# Mutating a minibinder against a peptidase M15C domain

How does a small protein grip a surface that mixes oily and aromatic side chains with charged arginines, much of it on loops? A binder has to cover the greasy parts without stranding the polar ones. That is the problem posed by this site on a peptidase M15C domain-containing protein from Sphingobacteriaceae.

The target: MKNTPAGVHPIITEGYRSFAESDKLYAQGRTAPGAIVTNAQSGSSYHNYGLAIDFALVVDGQTNWDEHHPNWMTVVNIFKKHGFTWGGDFAGSFKDYPHLEMRFGYNWRDLLALHNTNQFIPRTTYVRI

The starting design, a 74-residue minibinder: MPLFVERITLEHDGRRRRVTVEVVEVRGDYSTVRFRFPDGSVVTRRYRLSLILAFFAASSPEDAAVVLEELLRR

A model of the two together, with the target as the first chain:
Amino acid sequence: MKNTPAGVHPIITEGYRSFAESDKLYAQGRTAPGAIVTNAQSGSSYHNYGLAIDFALVVDGQTNWDEHHPNWMTVVNIFKKHGFTWGGDFAGSFKDYPHLEMRFGYNWRDLLALHNTNQFIPRTTYVRI
Amino acid sequence: MPLFVERITLEHDGRRRRVTVEVVEVRGDYSTVRFRFPDGSVVTRRYRLSLILAFFAASSPEDAAVVLEELLRR
Repeated sequence: MKNTPAGVHPIITEGYRSFAESDKLYAQGRTAPGAIVTNAQSGSSYHNYGLAIDFALVVDGQTNWDEHHPNWMTVVNIFKKHGFTWGGDFAGSFKDYPHLEMRFGYNWRDLLALHNTNQFIPRTTYVRI
Repeated sequence: MPLFVERITLEHDGRRRRVTVEVVEVRGDYSTVRFRFPDGSVVTRRYRLSLILAFFAASSPEDAAVVLEELLRR
């Protein structure tokens, strides 16, 4: 990304998440040990279809998760200009500041239907749209 | 100049090659993508943004390589 100051750039920290991975995360703190880390079951996240990424900043060579950093919104605004929906704009009090998703006019139920009919990029489980 | 750049090693024509993938423009649901090969050749194509997103969102180098191979198949 060339639209940020020298020494600051975004990195993708999470992307595609399989249904199995989502099920494993959802089980944590419920049927498996650990803290609860998500309320999203498999299939309800755009991550499950290869249509979402989480990002963080790299500031002077160090990963920085400070959503108050001035360039956090610089990155978000670039993605929003290209049609991404930002998790910081989610309705209600629940916010997901690293999260960026591109919906392409599909809700997650539409995407689940494509997944269940194997509409994938060949040799992957990433939905083809 | 490019919006996004990634370098990946893939197997092409029975050889491991380092390919640079550059997103140079996004308009609506489509992107213009430039592929730079080690021999200096350049291929420019347009793809649905969802395919390019899958490449950058790939959870492993193996998945990224598979998506890239599919993008280059034509």

All structures and binding outcomes here are computed predictions, not laboratory measurements. Each variant is made from the best design so far and compared with it.

## V66W

Val66, in the binder's second helix, rests against the target's Arg123 and Thr124. Is it true that V66W would impair recognition?

Result: True, predicted recognition suffers badly. No reliable bound structure emerges. Tryptophan's double ring is probably too bulky for the space beside this target loop.

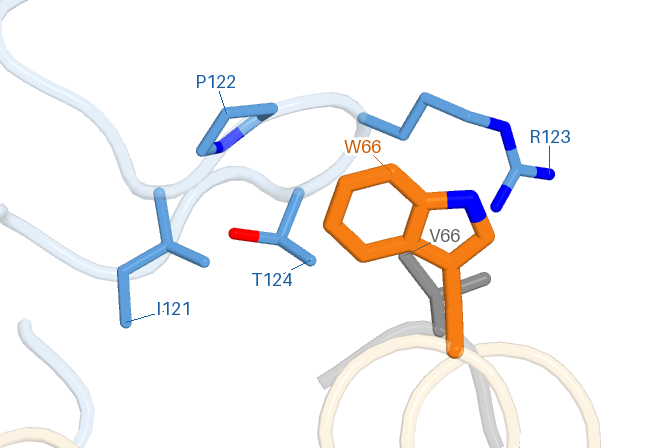
V66W beside target Ile121, Pro122, Arg123 and Thr124, with the old side chain gray, the new one orange and target residues blue. Each close-up shows one of several predicted models, with close polar atoms joined by dashes; the text follows the consensus of the predictions, so the two can differ.

## L49K + S59T

The binder's Leu49 touches target Phe104, while its Ser59 meets target Tyr16 and forms a backbone hydrogen bond to target Tyr126. Would this variant hurt the binder's grip?

Result: Yes, binding is predicted to weaken, and the binder's placement becomes uncertain. Either a charge beside the phenylalanine or a branched residue in the binder's loop could be responsible.

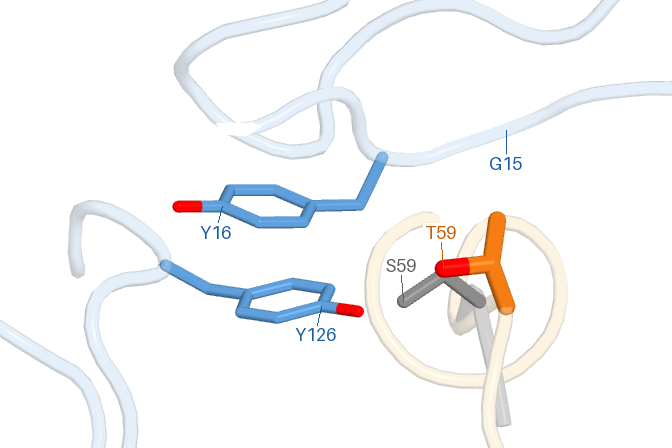
S59T with target Gly15, Tyr16 and Tyr126.

## F56S

Phe56, in the binder's first helix, only grazes target Ile12. Does the F56S variant hold on more tightly?

Result: Seemingly not; its predicted grip loosens sharply, with no convincing docked structure. So slight a contact hardly explains this. The ring may also support the binder's own fold.

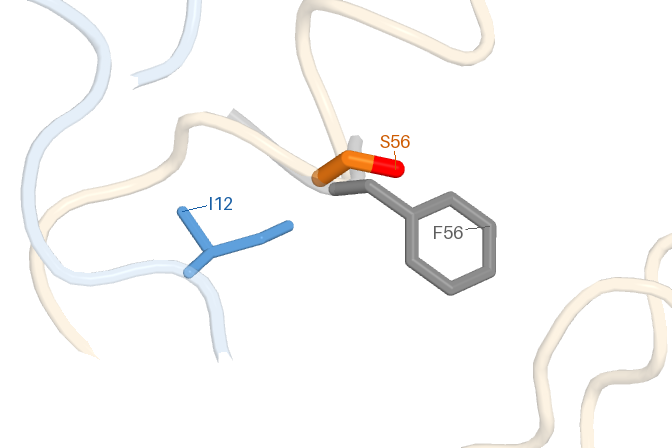
F56S with target Ile12.

## F4M

Phe4, on the binder's first strand, lies against target Phe79. Suppose we claim that F4M impairs recognition. True?

Result: Not true; predicted recognition improves, and F4M is kept. Met4 still touches Phe79, while the binder's Leu3, Leu49 and Ala57 gain contacts with target Phe79, Met102 and Gly50, respectively. Flexible methionine may let the surfaces settle closer than a rigid ring does.

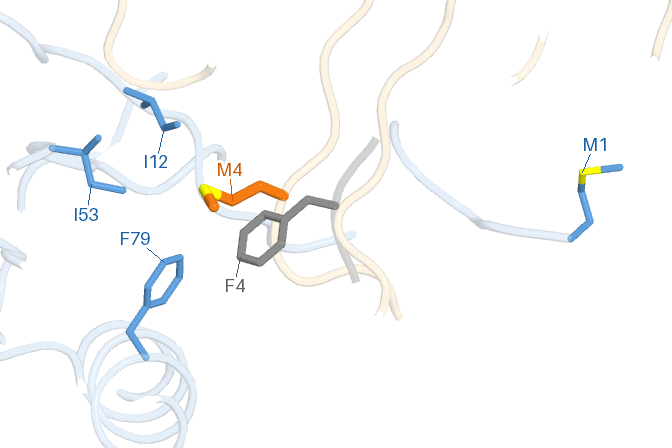
F4M with target Met1, Ile12, Ile53 and Phe79.

## L3V + V67Y

The binder's Leu3 sits against Phe79 and His82 on a target helix, and its Val67 brushes target Thr124. Would these mutations hurt its grip?

Result: Yes, predicted binding is far weaker, and no dependable complex forms. Valine may fall short of the helix, or tyrosine may crowd the interface.

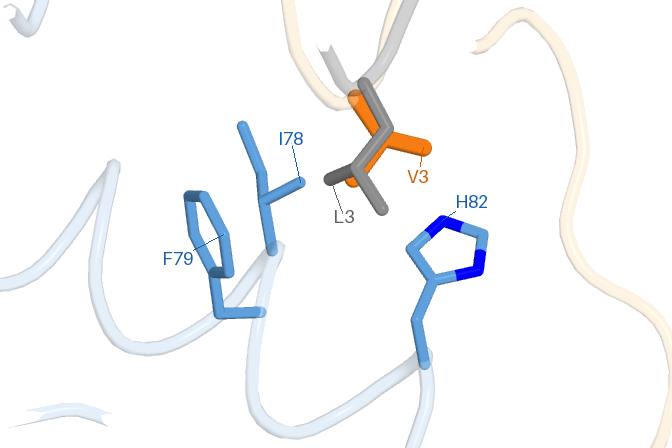
L3V with target Ile78, Phe79 and His82.

## E69D

Glu69, in the binder's second helix, forms a salt bridge with target Arg123. Does the E69D variant bind more tightly?

Result: Seemingly not; its modelled grip stays similar, and Glu69 remains. Aspartate makes the same salt bridge, perhaps because the long arginine can accommodate a shorter partner.

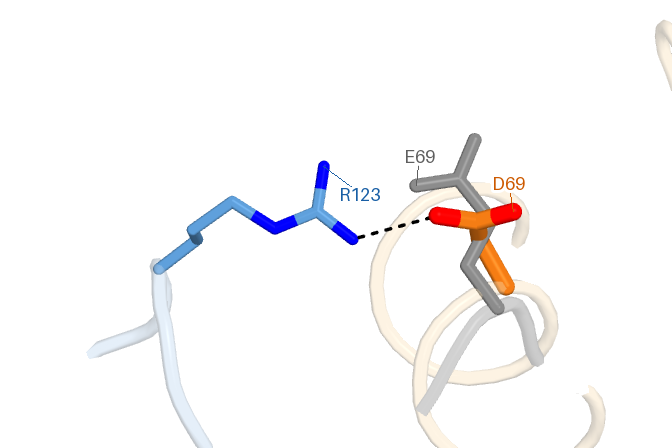
E69D with target Arg123.

## L3E

This mutation puts an acid in place of the binder's Leu3, which contacts target Phe79 and His82. True or false: L3E would impair recognition?

Result: True, predicted recognition declines. Glu3 touches target Lys2 instead. The binder's Pro2 picks up target Ile78, but its Met4 loses Phe79, and contacts with target Met102 and Tyr126 also go. A charge appears poorly suited to this largely oily patch.

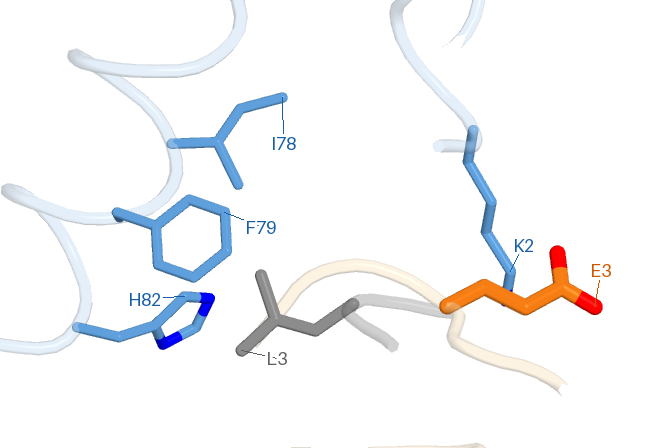
L3E with target Lys2, Ile78, Phe79 and His82.

## L51Y

The binder's Leu51, in its first helix, leans on target Ile121. Would the L51Y variant hurt binding?

Result: No, predicted binding improves, and L51Y joins F4M in the best design so far. Tyr51 keeps Ile121 and also reaches target Arg128, although binder Ser59 loses its hydrogen bond to target Tyr126. An aromatic ring plausibly suits both an oily side chain and arginine's flat, charged end.

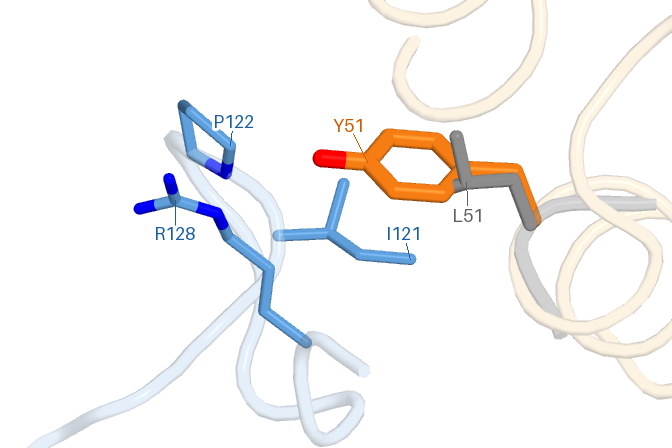
L51Y with target Ile121, Pro122 and Arg128.

## D63N

Asp63, in the binder's second helix, touches target Tyr126 and hydrogen-bonds to it. Does the D63N variant hold on more tightly?

Result: Seemingly not; its computed grip loosens. Asn63 still touches Tyr126, as binder Val67 now does, but the hydrogen bond disappears. A charged carboxylate is probably a better partner for the tyrosine than a neutral amide.

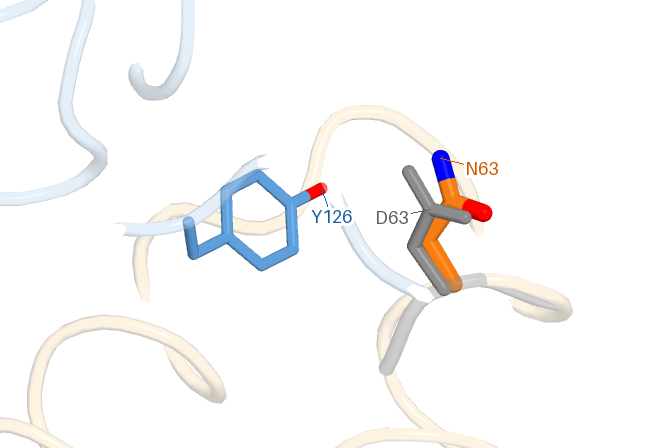
D63N with target Tyr126.

## M1L + D63P

The binder's Met1 barely reaches target Asn3, and its Asp63 hydrogen-bonds to target Tyr126. Is it true that M1L + D63P would impair recognition?

Result: True, and the predicted loss is large, leaving no trustworthy bound structure. Proline cannot make that side-chain bond and may distort the helix, though M1L could contribute too.

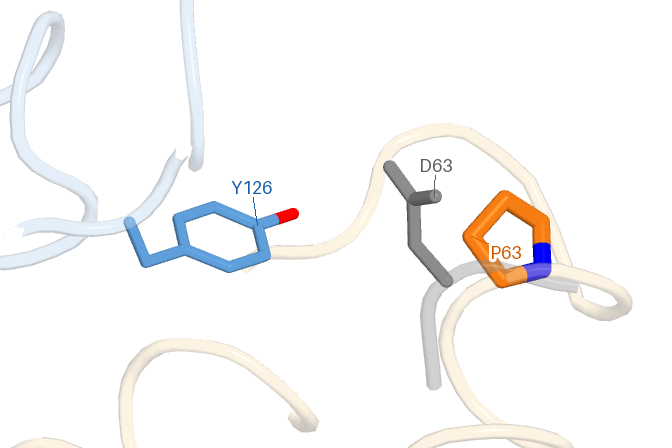
D63P with target Tyr126.

## V26I

Val26, on the binder's second strand, contacts target His82. Would the V26I variant hurt the grip?

Result: Yes, binding is expected to weaken. Ile26 keeps the contact and adds a backbone hydrogen bond to His82, while binder Glu70 loses target Ile121. These shifts do not clearly explain the decline.

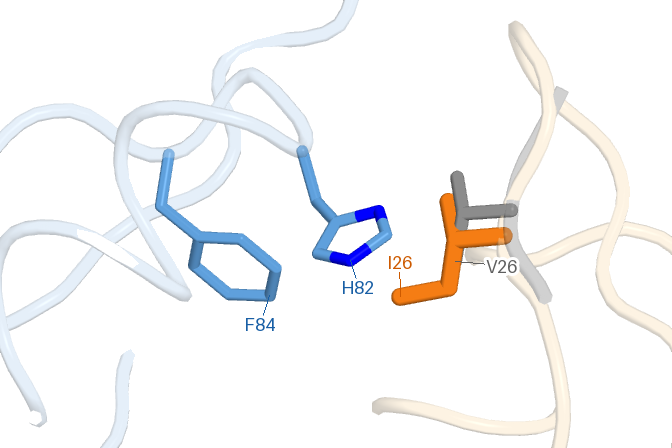
V26I with target His82 and Phe84.

## L53G + A57Q

In the binder's first helix, Leu53 covers target Leu51 and Phe84. Binder Ala57 nestles against target Gly15 and Gly50, sharing a backbone-to-backbone hydrogen bond with target Tyr16. Does this variant bind more tightly?

Result: Seemingly not; predicted binding collapses, with no credible docking. Glycine removes an oily side chain and can loosen a helix, while glutamine may not fit against the glycines. Their effects cannot be separated.

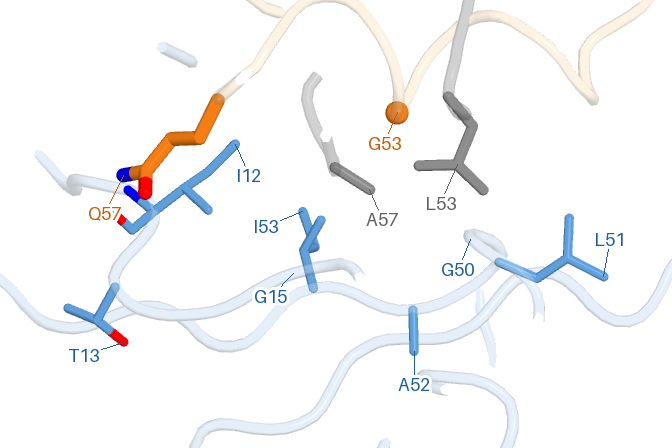
L53G + A57Q laid onto the earlier design's pose, with target Ile12, Thr13, Gly15, Gly50, Leu51, Ala52 and Ile53.

## V5L

Val5, on the binder's first strand, has no consistent target contact. The claim is that V5L impairs recognition. True?

Result: Not true; predicted recognition stays steady, and Val5 is retained. Leucine makes no lasting contact either, which probably explains the indifference.

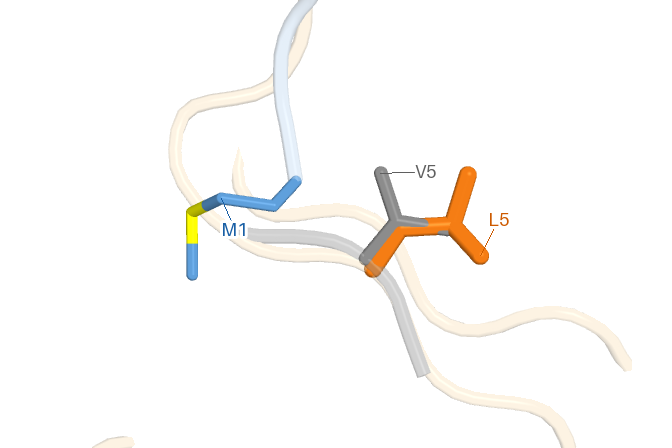
V5L with target Met1.

## E70D

The binder's Glu70 lies along target Ile121 and Pro122 and now also forms a salt bridge with target Arg123. Would E70D hurt its grip?

Result: Yes, predicted binding weakens greatly. Asp70 merely skims Pro122. Binder Asp29 gains target Phe104, but binder Ser50 loses a hydrogen bond to the backbone of target Ile129. Unlike position 69, this spot seems to need glutamate's extra carbon, for both packing and reach.

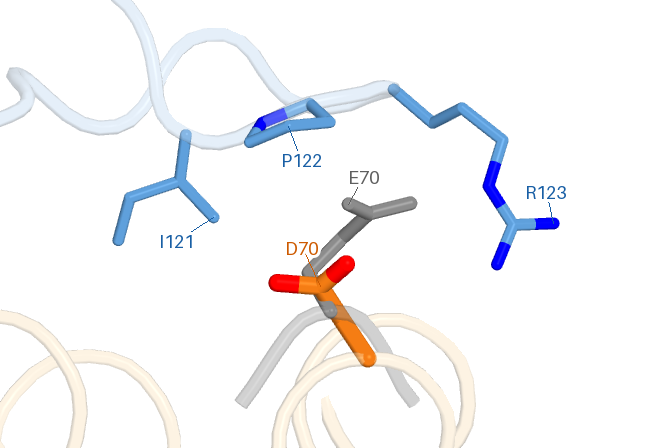
E70D with target Ile121, Pro122 and Arg123.

## L3V + Y51E

The binder's Leu3 contacts target Phe79 and His82, and its Tyr51 spans target Ile121 and Arg128. Does this variant hold on more tightly?

Result: Seemingly not; its modelled grip is much looser. Val3 scarcely meets target Met1 and His82, Glu51 hardly touches Ile121 and Arg128, and binder Ser50 loses its bond to target Ile129. Lost packing at either position could be the cause, and the new acid finds no salt bridge to compensate.

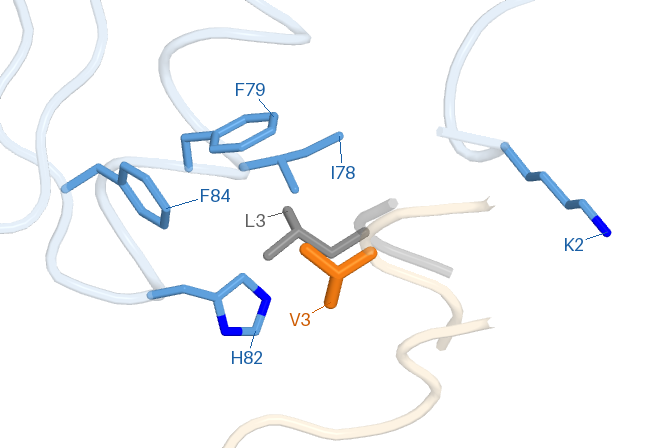
L3V with target Lys2, Ile78, Phe79, His82 and Phe84.

## L49A + V67I

The binder's Leu49 touches target Met102 and Phe104, while its Val67 grazes target Ile121 and Thr124. Is it true that L49A + V67I would impair recognition?

Result: Not true; predicted recognition improves, and both mutations are kept. Ala49 retains Phe104, and Ile67 reaches target Tyr126. Binder Glu25 now meets target His82, while binder Val26 trades packing there for a backbone hydrogen bond and a contact with Met102. Binder Ser50 loses its hydrogen bond to target Ile129. Trimming one side chain and lengthening another may reseat the binder, but neither can be credited alone.

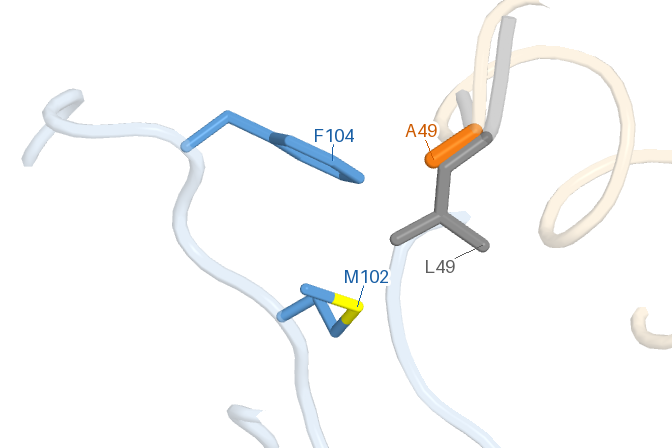
L49A with target Met102 and Phe104.

## The best design

The overall best carries F4M + L49A + L51Y + V67I. It is predicted to bind far better than the starting design, through a confidently modelled interface.

Its sequence: MPLMVERITLEHDGRRRRVTVEVVEVRGDYSTVRFRFPDGSVVTRRYRASYILAFFAASSPEDAAVILEELLRR

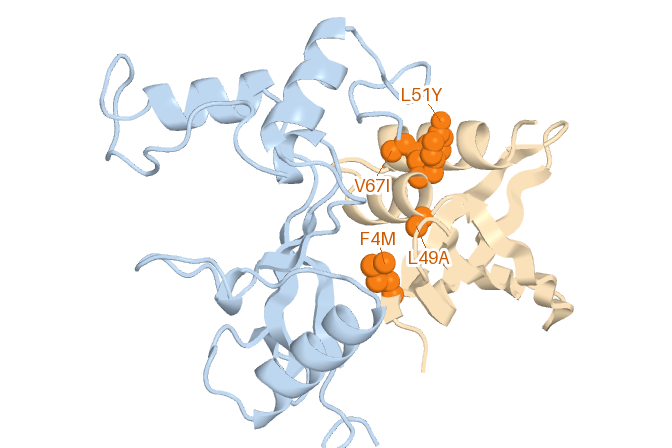
The final complex, with the target pale blue, the binder pale orange and side chains that differ from the start as orange spheres.

## What this target wants

The predictions favor oily side chains over the target's Phe79 region: leucine at binder position 3 and methionine at 4. Along the binder's first helix, they favor Tyr51 against target Ile121 and Arg128, and retaining Phe56. The best design also keeps Leu53 over target Leu51 and Phe84, with little Ala57 against the target's glycines. Ala49 and Ile67 are supported only as a pair.

On the binder's second helix, the predictions favor Asp63 for target Tyr126, a compact Val66, and full-length Glu70 for the target's Ile121 to Arg123 stretch. Either acid serves at binder position 69.

In the binder, they argue against an acid at 3, isoleucine at 26, serine at 56, tryptophan at 66, removing the charge at 63 and shortening Glu70.